# Mutating a minibinder against MntR

The target is the transcriptional regulator MntR from Bacteroidota.

Target sequence: MRTETVENYLKTIYNLSSDNTLVVTNQQLADKLSINPASVTEALRKLHELKYVIYEKSYGTRLTTAGSKLALGIVRRHRIWETYLVKELGFGWDEVHVIAEELEHVQNDKLINKLAEILGNPVYDPHGDPIPDAKGKILKSNFIKLSETKPKGNYKVMGVIDHSTAFLKYLDKHQLIIGATITIKTIEEFDNSIILICQKKDVNISPKAAECIIVQAL

Starting binder: DEEEEEENREIFEALEALTKNMKDDPKEFKRRFKELVDRVEKSGNKFLIEFADEIYIEYREILEQ

Here is the predicted structure of the unmutated complex.
């Protein structure tokens, strides 16, 4: 039987593993979940016994195919709830994560699928993160990071990697929201900072912030 | 021992690189995986064996073409 604790571990391993490509360390999990390493070790042994992960203390953990399927289901519930809260209930994209963390554990596929239908079966959530379909499939995209753009290029903002309240409010202030069209004006050779045009205004973006914004070439 | 640990580390890094960097190139993925399987099994390392087994399950369509 899946508990909220088990689901939190599976989703967290998935998120830290970069589409289940990387082995995740106990320390990464302890830090992300804000718990002590002994609790992580105990939980991973149980998840290994359930065959949701492969695990060894010196290497860390990685989802099995079975664990990955469950994790993608949780990610889908989370992202559908975030989308519903923003689009239908008027929450800010900076407010919804905490609420969705609670709601994602309501294990009712019929409910989630009906919410998805009302929303028009969205492929992306309010932050631009892909929403797995009911079979756990995520569509590939050719999106790139803002840090990978070229001068004089035109791009559309498709998503953000950093979901912190301060960062999202900063983007709102500059109208650097999902769907915004931008033009790259200059990329500074010394520090790779970017001056771009958004809503007819120059915006200076640090290299670190540029790593957190996802765009599509126009 | 130190030589065994080094071999296991190299196998681990290769398995991670395989899933991270090569899944969009089916022929190279298949070639690299085949080269690693013998080393993984000879290692006797339970974690590395499980890792390789999960890669096989996850990428079965590529590997059986």

All structures and outcomes here are computed predictions, and none has been tested experimentally.

## Candidate 1

Q: Binder residue D24, in a loop, forms a salt bridge with target K140. True or false: D to E at position 24 would boost predicted affinity.

A: False; predicted affinity stays level, and the starting design remains the running best. E24 keeps the charge but has no lasting target contact, while binder K23 now rests against K140. Either the bridge contributes little or the new contact makes up for it.

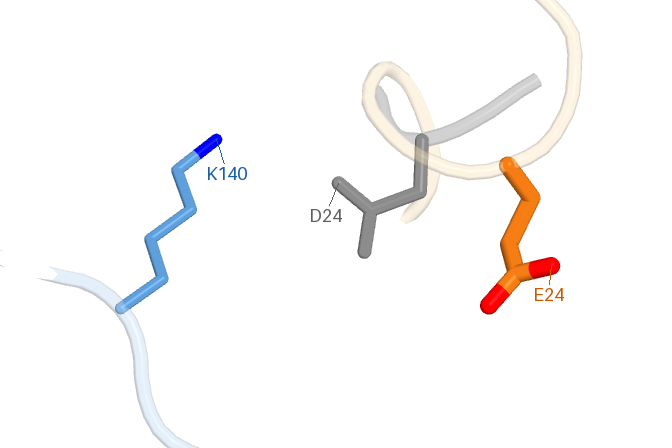
D to E at position 24 near target K140, with the old side chain gray, the new one orange and target residues blue. In every panel, a dashed line is a polar contact in that particular model; only those that persist from model to model count as bonds in the text.

## Candidate 2

Q: F12, in the binder's first helix, lies against target V23 and Y59. Is F to H at position 12 expected to be affinity-enhancing or affinity-reducing?

A: Expected to be strongly reducing, so the mutation is dropped. No reliable bound arrangement emerges. Histidine keeps a ring, but its polar nitrogens probably suit this hydrophobic patch poorly.

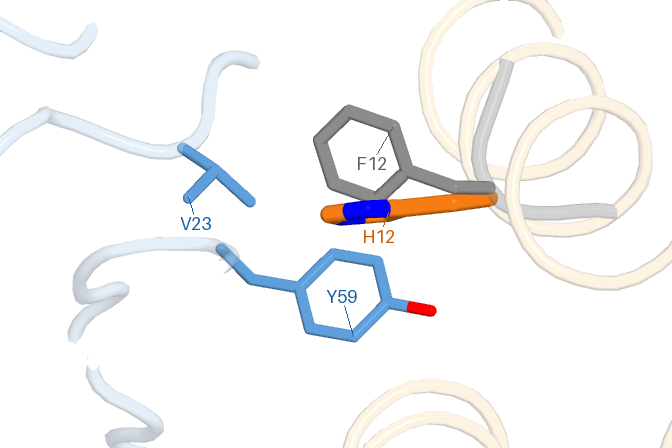
F to H at position 12, overlaid on the earlier design's pose, with target V23 and Y59.

## Candidate 3

Q: E54, in the binder's third helix, touches target T64 and hydrogen-bonds to both the backbone and side chain of target T65. Does E to D at position 54 reduce predicted affinity?

A: Yes, it reduces it sharply, and E54 stays. The binder's placement becomes uncertain. Aspartate has the same charge but is one carbon shorter, so it likely cannot reach the same hydrogen-bond partners.

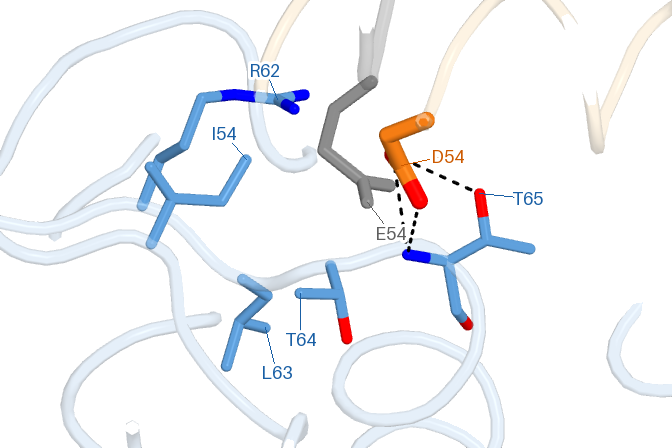
E to D at position 54, with target I54, R62, L63, T64 and T65.

## Candidate 4

Q: M22 sits in a binder loop and has no persistent contact with the target. State whether M to F at position 22 is favourable or unfavourable for predicted binding.

A: Favourable, and this candidate becomes the running best. F22 does not engage the target either, so the contacts leave the gain unexplained. The ring might steady the binder's own fold, but that is conjecture.

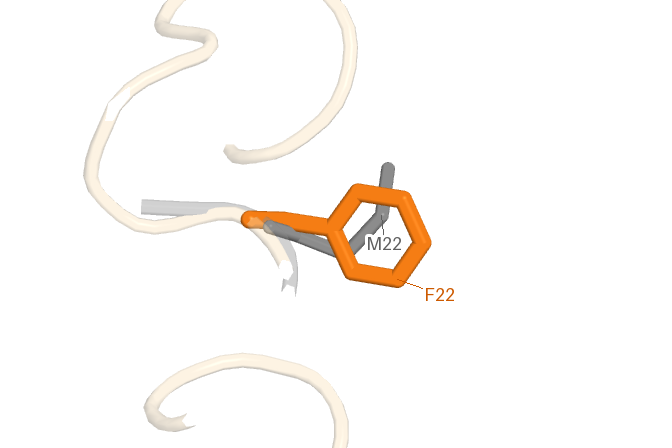
M to F at position 22, with no target residue near enough to draw.

## Candidate 5

Q: In the running best, T19 of the binder's first helix touches target T21 and hydrogen-bonds to its backbone. True or false: T to L at position 19 would boost predicted affinity.

A: True, predicted affinity goes up, and L19 joins F22 in the running best. Leucine gives up the hydrogen bond but still leans on T21, while binder K23 gains hydrogen bonds to target T21 and the backbone of target D19. Better nonpolar contact, the new bonds or leucine's greater liking for helices could account for the gain.

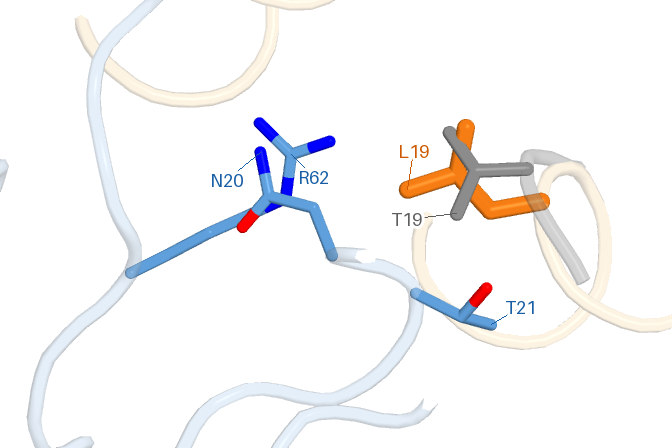
T to L at position 19, with target N20, T21 and R62.

## Candidate 6

Q: E58, in the binder's third helix, makes a salt bridge with target R62. Is E to M at position 58 expected to be affinity-enhancing or affinity-reducing?

A: Expected to be reducing, so E58 is kept. M58 settles against target T65 instead. A neutral side chain cannot pair with arginine's charge, and the new contact apparently does not repay that loss.

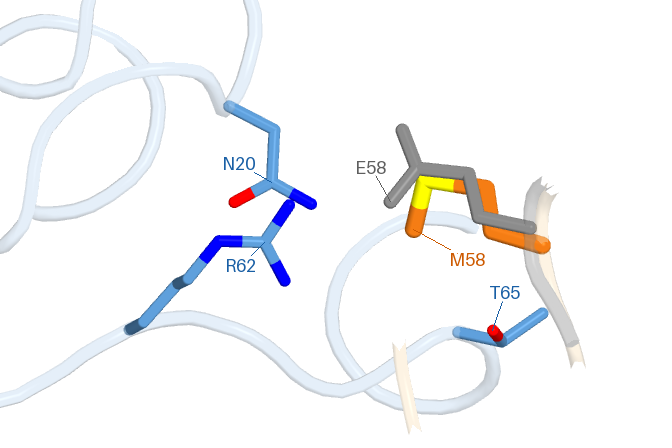
E to M at position 58, with target N20, R62 and T65.

## Candidate 7

Q: K20, in the binder's first helix, only grazes target T21. Does K to L at position 20 reduce predicted affinity?

A: No, it leaves it about as is, and the running best stands. L20 makes fuller contact, lying against target T21 and L22. This spot may be too peripheral for added hydrophobic surface to matter.

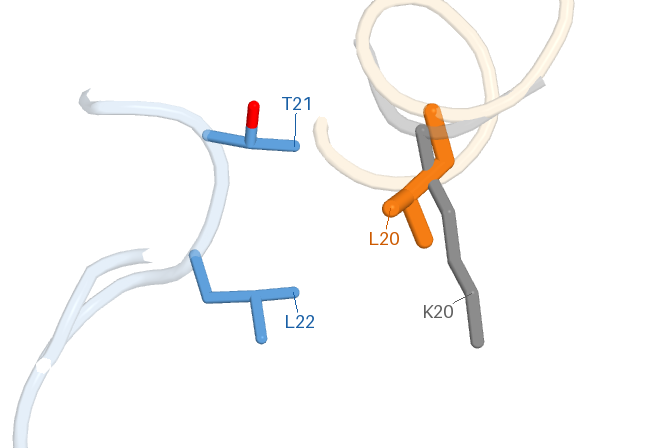
K to L at position 20, with target T21 and L22.

## Candidate 8

Q: I57, in the binder's third helix, rests against target T65. State whether I to T at position 57 is favourable or unfavourable for predicted binding.

A: Neither; it looks neutral, and I57 remains. Binder T57 still touches target T65. Both side chains branch at the beta carbon, and the smaller, more polar one seems sufficient for this contact.

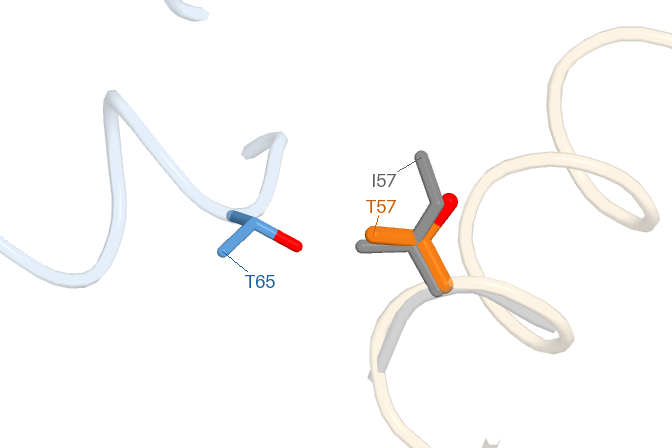
I to T at position 57, with target T65.

## Candidate 9

Q: Binder E54 still touches target T64 and hydrogen-bonds to target T65. True or false: E to R at position 54 would boost predicted affinity.

A: False; predicted affinity falls steeply, and the mutation is discarded. The complex no longer has a dependable predicted arrangement. Arginine cannot accept hydrogen bonds as a carboxylate does, and it brings bulk and positive charge near target R62, any of which could disrupt the site.

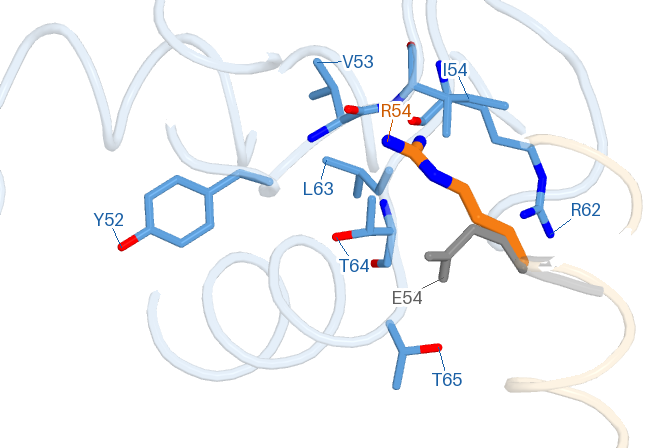
E to R at position 54, overlaid on the earlier design's pose, with target residues including R62, T64 and T65.

## Candidate 10

Q: Binder F12 still sits against target V23 and Y59. Is F to I at position 12 expected to be affinity-enhancing or affinity-reducing?

A: Expected to be enhancing, and the running best now carries I12, L19 and F22. Isoleucine keeps the contacts with V23 and Y59. Binder E5 and N8 gain hydrogen bonds to Y59, and E5 also lies against it. Meanwhile, binder N45 loses its hydrogen bond to Y59, and binder K23 loses those to target D19's backbone and T21.

Taken with the histidine result, this suggests that the position needs hydrophobicity rather than a ring. The smaller side chain may let the first helix settle closer around Y59.

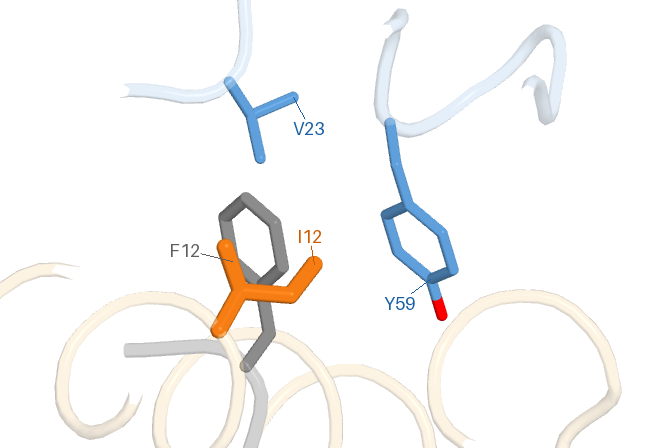
F to I at position 12, with target V23 and Y59.

## Candidate 11

Q: F51, in the binder's third helix, lies against target V23, I54 and R62. Does F to E at position 51 reduce predicted affinity?

A: Yes, it reduces it greatly, so F51 stays. No convincing docked position is found. Although glutamate could in principle pair with R62, it probably strands a charge against the nonpolar V23 and I54 while removing the ring that covered them.

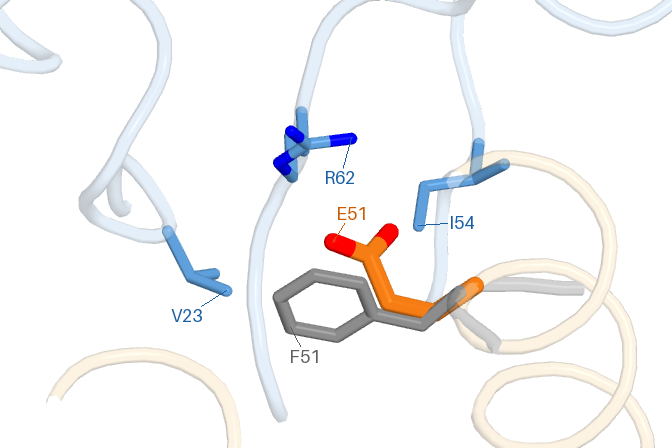
F to E at position 51, overlaid on the earlier design's pose, with target V23, I54 and R62.

## Candidate 12

Q: In the running best, binder E54 retains its contact with target T64 and its hydrogen bonds to target T65. State whether E to M at position 54 is favourable or unfavourable for predicted binding.

A: Unfavourable, though less severely than aspartate or arginine, and E54 is retained. M54 nestles against target I54, R62 and T64, but the hydrogen bonds disappear, as does binder I57's contact with T65. Methionine seems to fill the space tolerably. Together, the substitutions suggest that the site needs both glutamate's length and its hydrogen-bonding carboxylate.

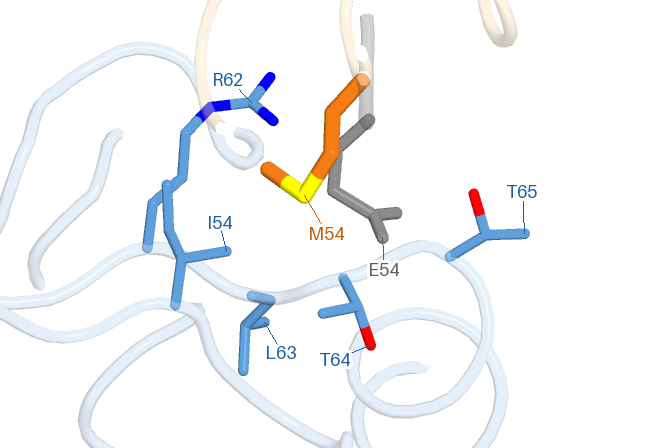
E to M at position 54, with target I54, R62, L63, T64 and T65.

## Candidate 13

Q: E5, early in the binder's first helix, touches target Y59 and hydrogen-bonds to it. True or false: E to L at position 5 would boost predicted affinity.

A: False; predicted affinity is essentially level, and the running best is unchanged. L5 stays against Y59 without the hydrogen bond, and binder F47 picks up a contact with target G60. The bond appears dispensable when nonpolar contact remains.

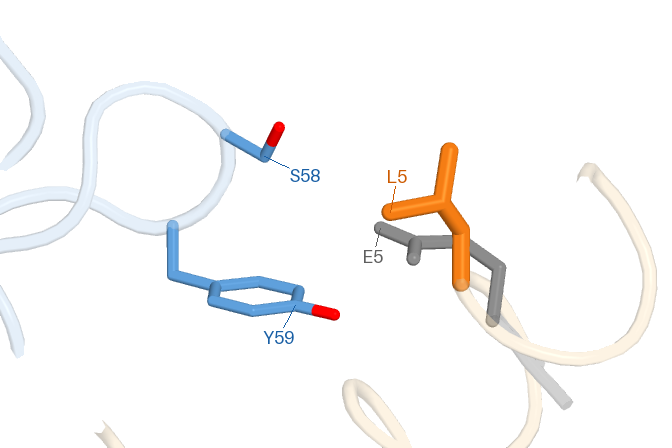
E to L at position 5, with target S58 and Y59.

## Candidate 14

Q: Binder E5 again starts out resting on target Y59 and hydrogen-bonded to it. Is E to D at position 5 expected to be affinity-enhancing or affinity-reducing?

A: Expected to be neither, so E5 remains. D5 keeps the hydrogen bond but no longer rests on Y59, the reverse of leucine's trade. Either kind of contact may suffice, or this position may simply contribute little.

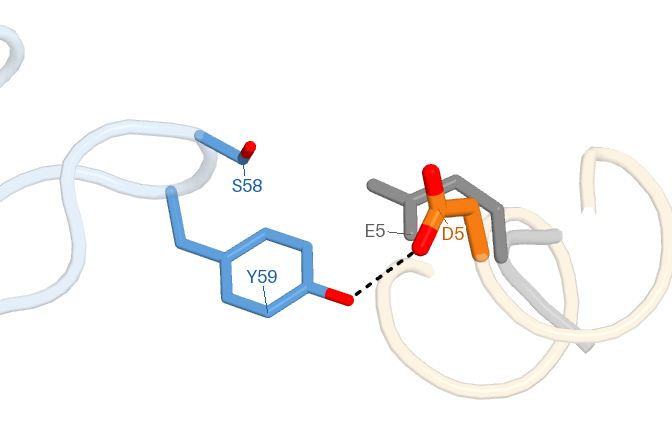
E to D at position 5, with target S58 and Y59.

## Candidate 15

Q: F47, in the binder's third helix, lies against target V23, I54, Y55, E56 and Y59. Does F to H at position 47 reduce predicted affinity?

A: Yes, it reduces it drastically, and the mutation is set aside. The binder has no trustworthy placement on the target. A smaller, polar ring likely fails to fill this largely hydrophobic site, and its nitrogens may lack partners there.

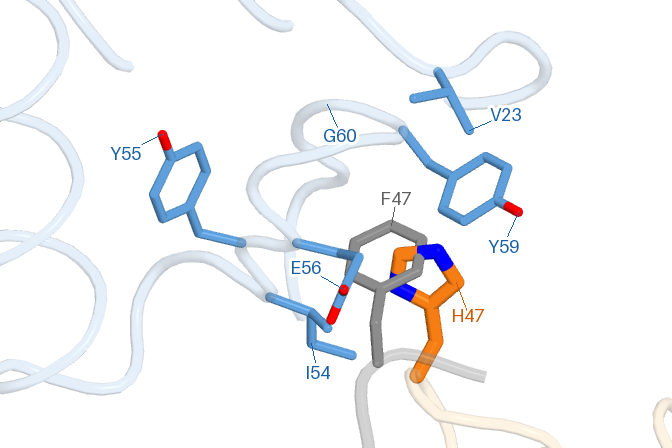
F to H at position 47, with target V23, I54, Y55, E56, Y59 and G60.

## Candidate 16

Q: Binder F51 still covers target V23, I54 and R62. State whether F to Q at position 51 is favourable or unfavourable for predicted binding.

A: Unfavourable, so F51 is kept. Q51 touches only target I54, although binder F47 gains a contact with target G60. Both polar replacements probably suffer from losing the broad nonpolar ring, and glutamine may do less harm than glutamate because it buries no charge.

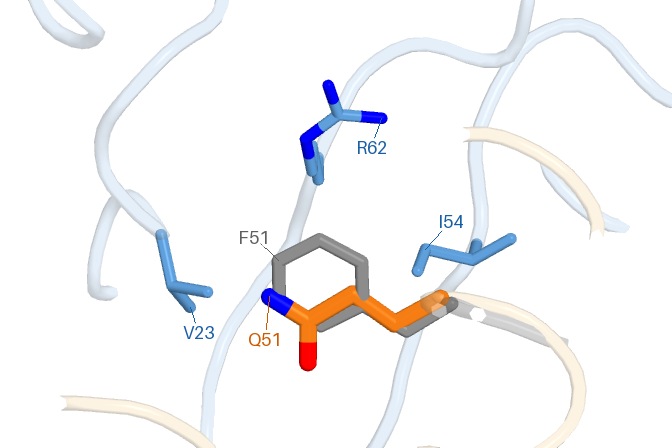
F to Q at position 51, with target V23, I54 and R62.

## The best design

Candidate 10 is the overall best, combining M to F at position 22, T to L at position 19 and F to I at position 12. It is predicted to bind far better than the starting design, and its interface is modelled with confidence.

Final binder: DEEEEEENREIIEALEALLKNFKDDPKEFKRRFKELVDRVEKSGNKFLIEFADEIYIEYREILEQ

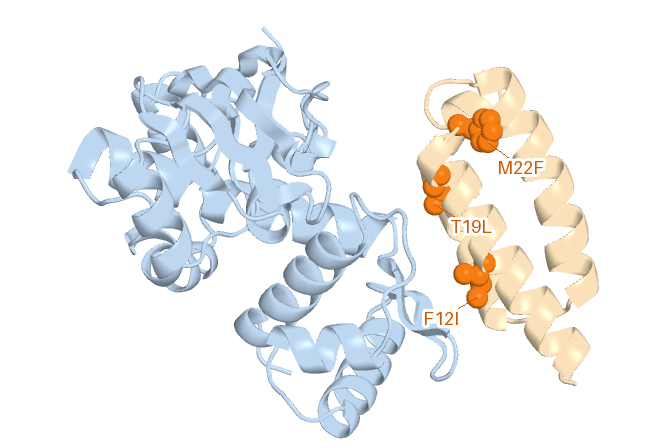
The final complex, with the target pale blue, the binder pale orange and the side chains that differ from the start as orange spheres.

## What this target wants

The predictions favour a hydrophobic centre over target V23, I54 and Y59, supplied by binder positions 12, 47 and 51. Phenylalanine suits 47 and 51, while isoleucine does better than phenylalanine at 12. Every polar or charged replacement tried at these positions weakens predicted binding.

Beside that centre, the predictions favour glutamate at binder position 54, hydrogen-bonded to target T65, and at 58, paired with target R62. Avoid shortening the side chain at 54, reversing its charge, or exchanging either glutamate for methionine.

Leucine is preferred at binder position 19, against target T21, and phenylalanine at 22, though it has no lasting target contact. Binder positions 5, 20, 24 and 57 tolerate the mutations tried without a clear predicted gain, so an extra contact alone is a poor guide to a better design.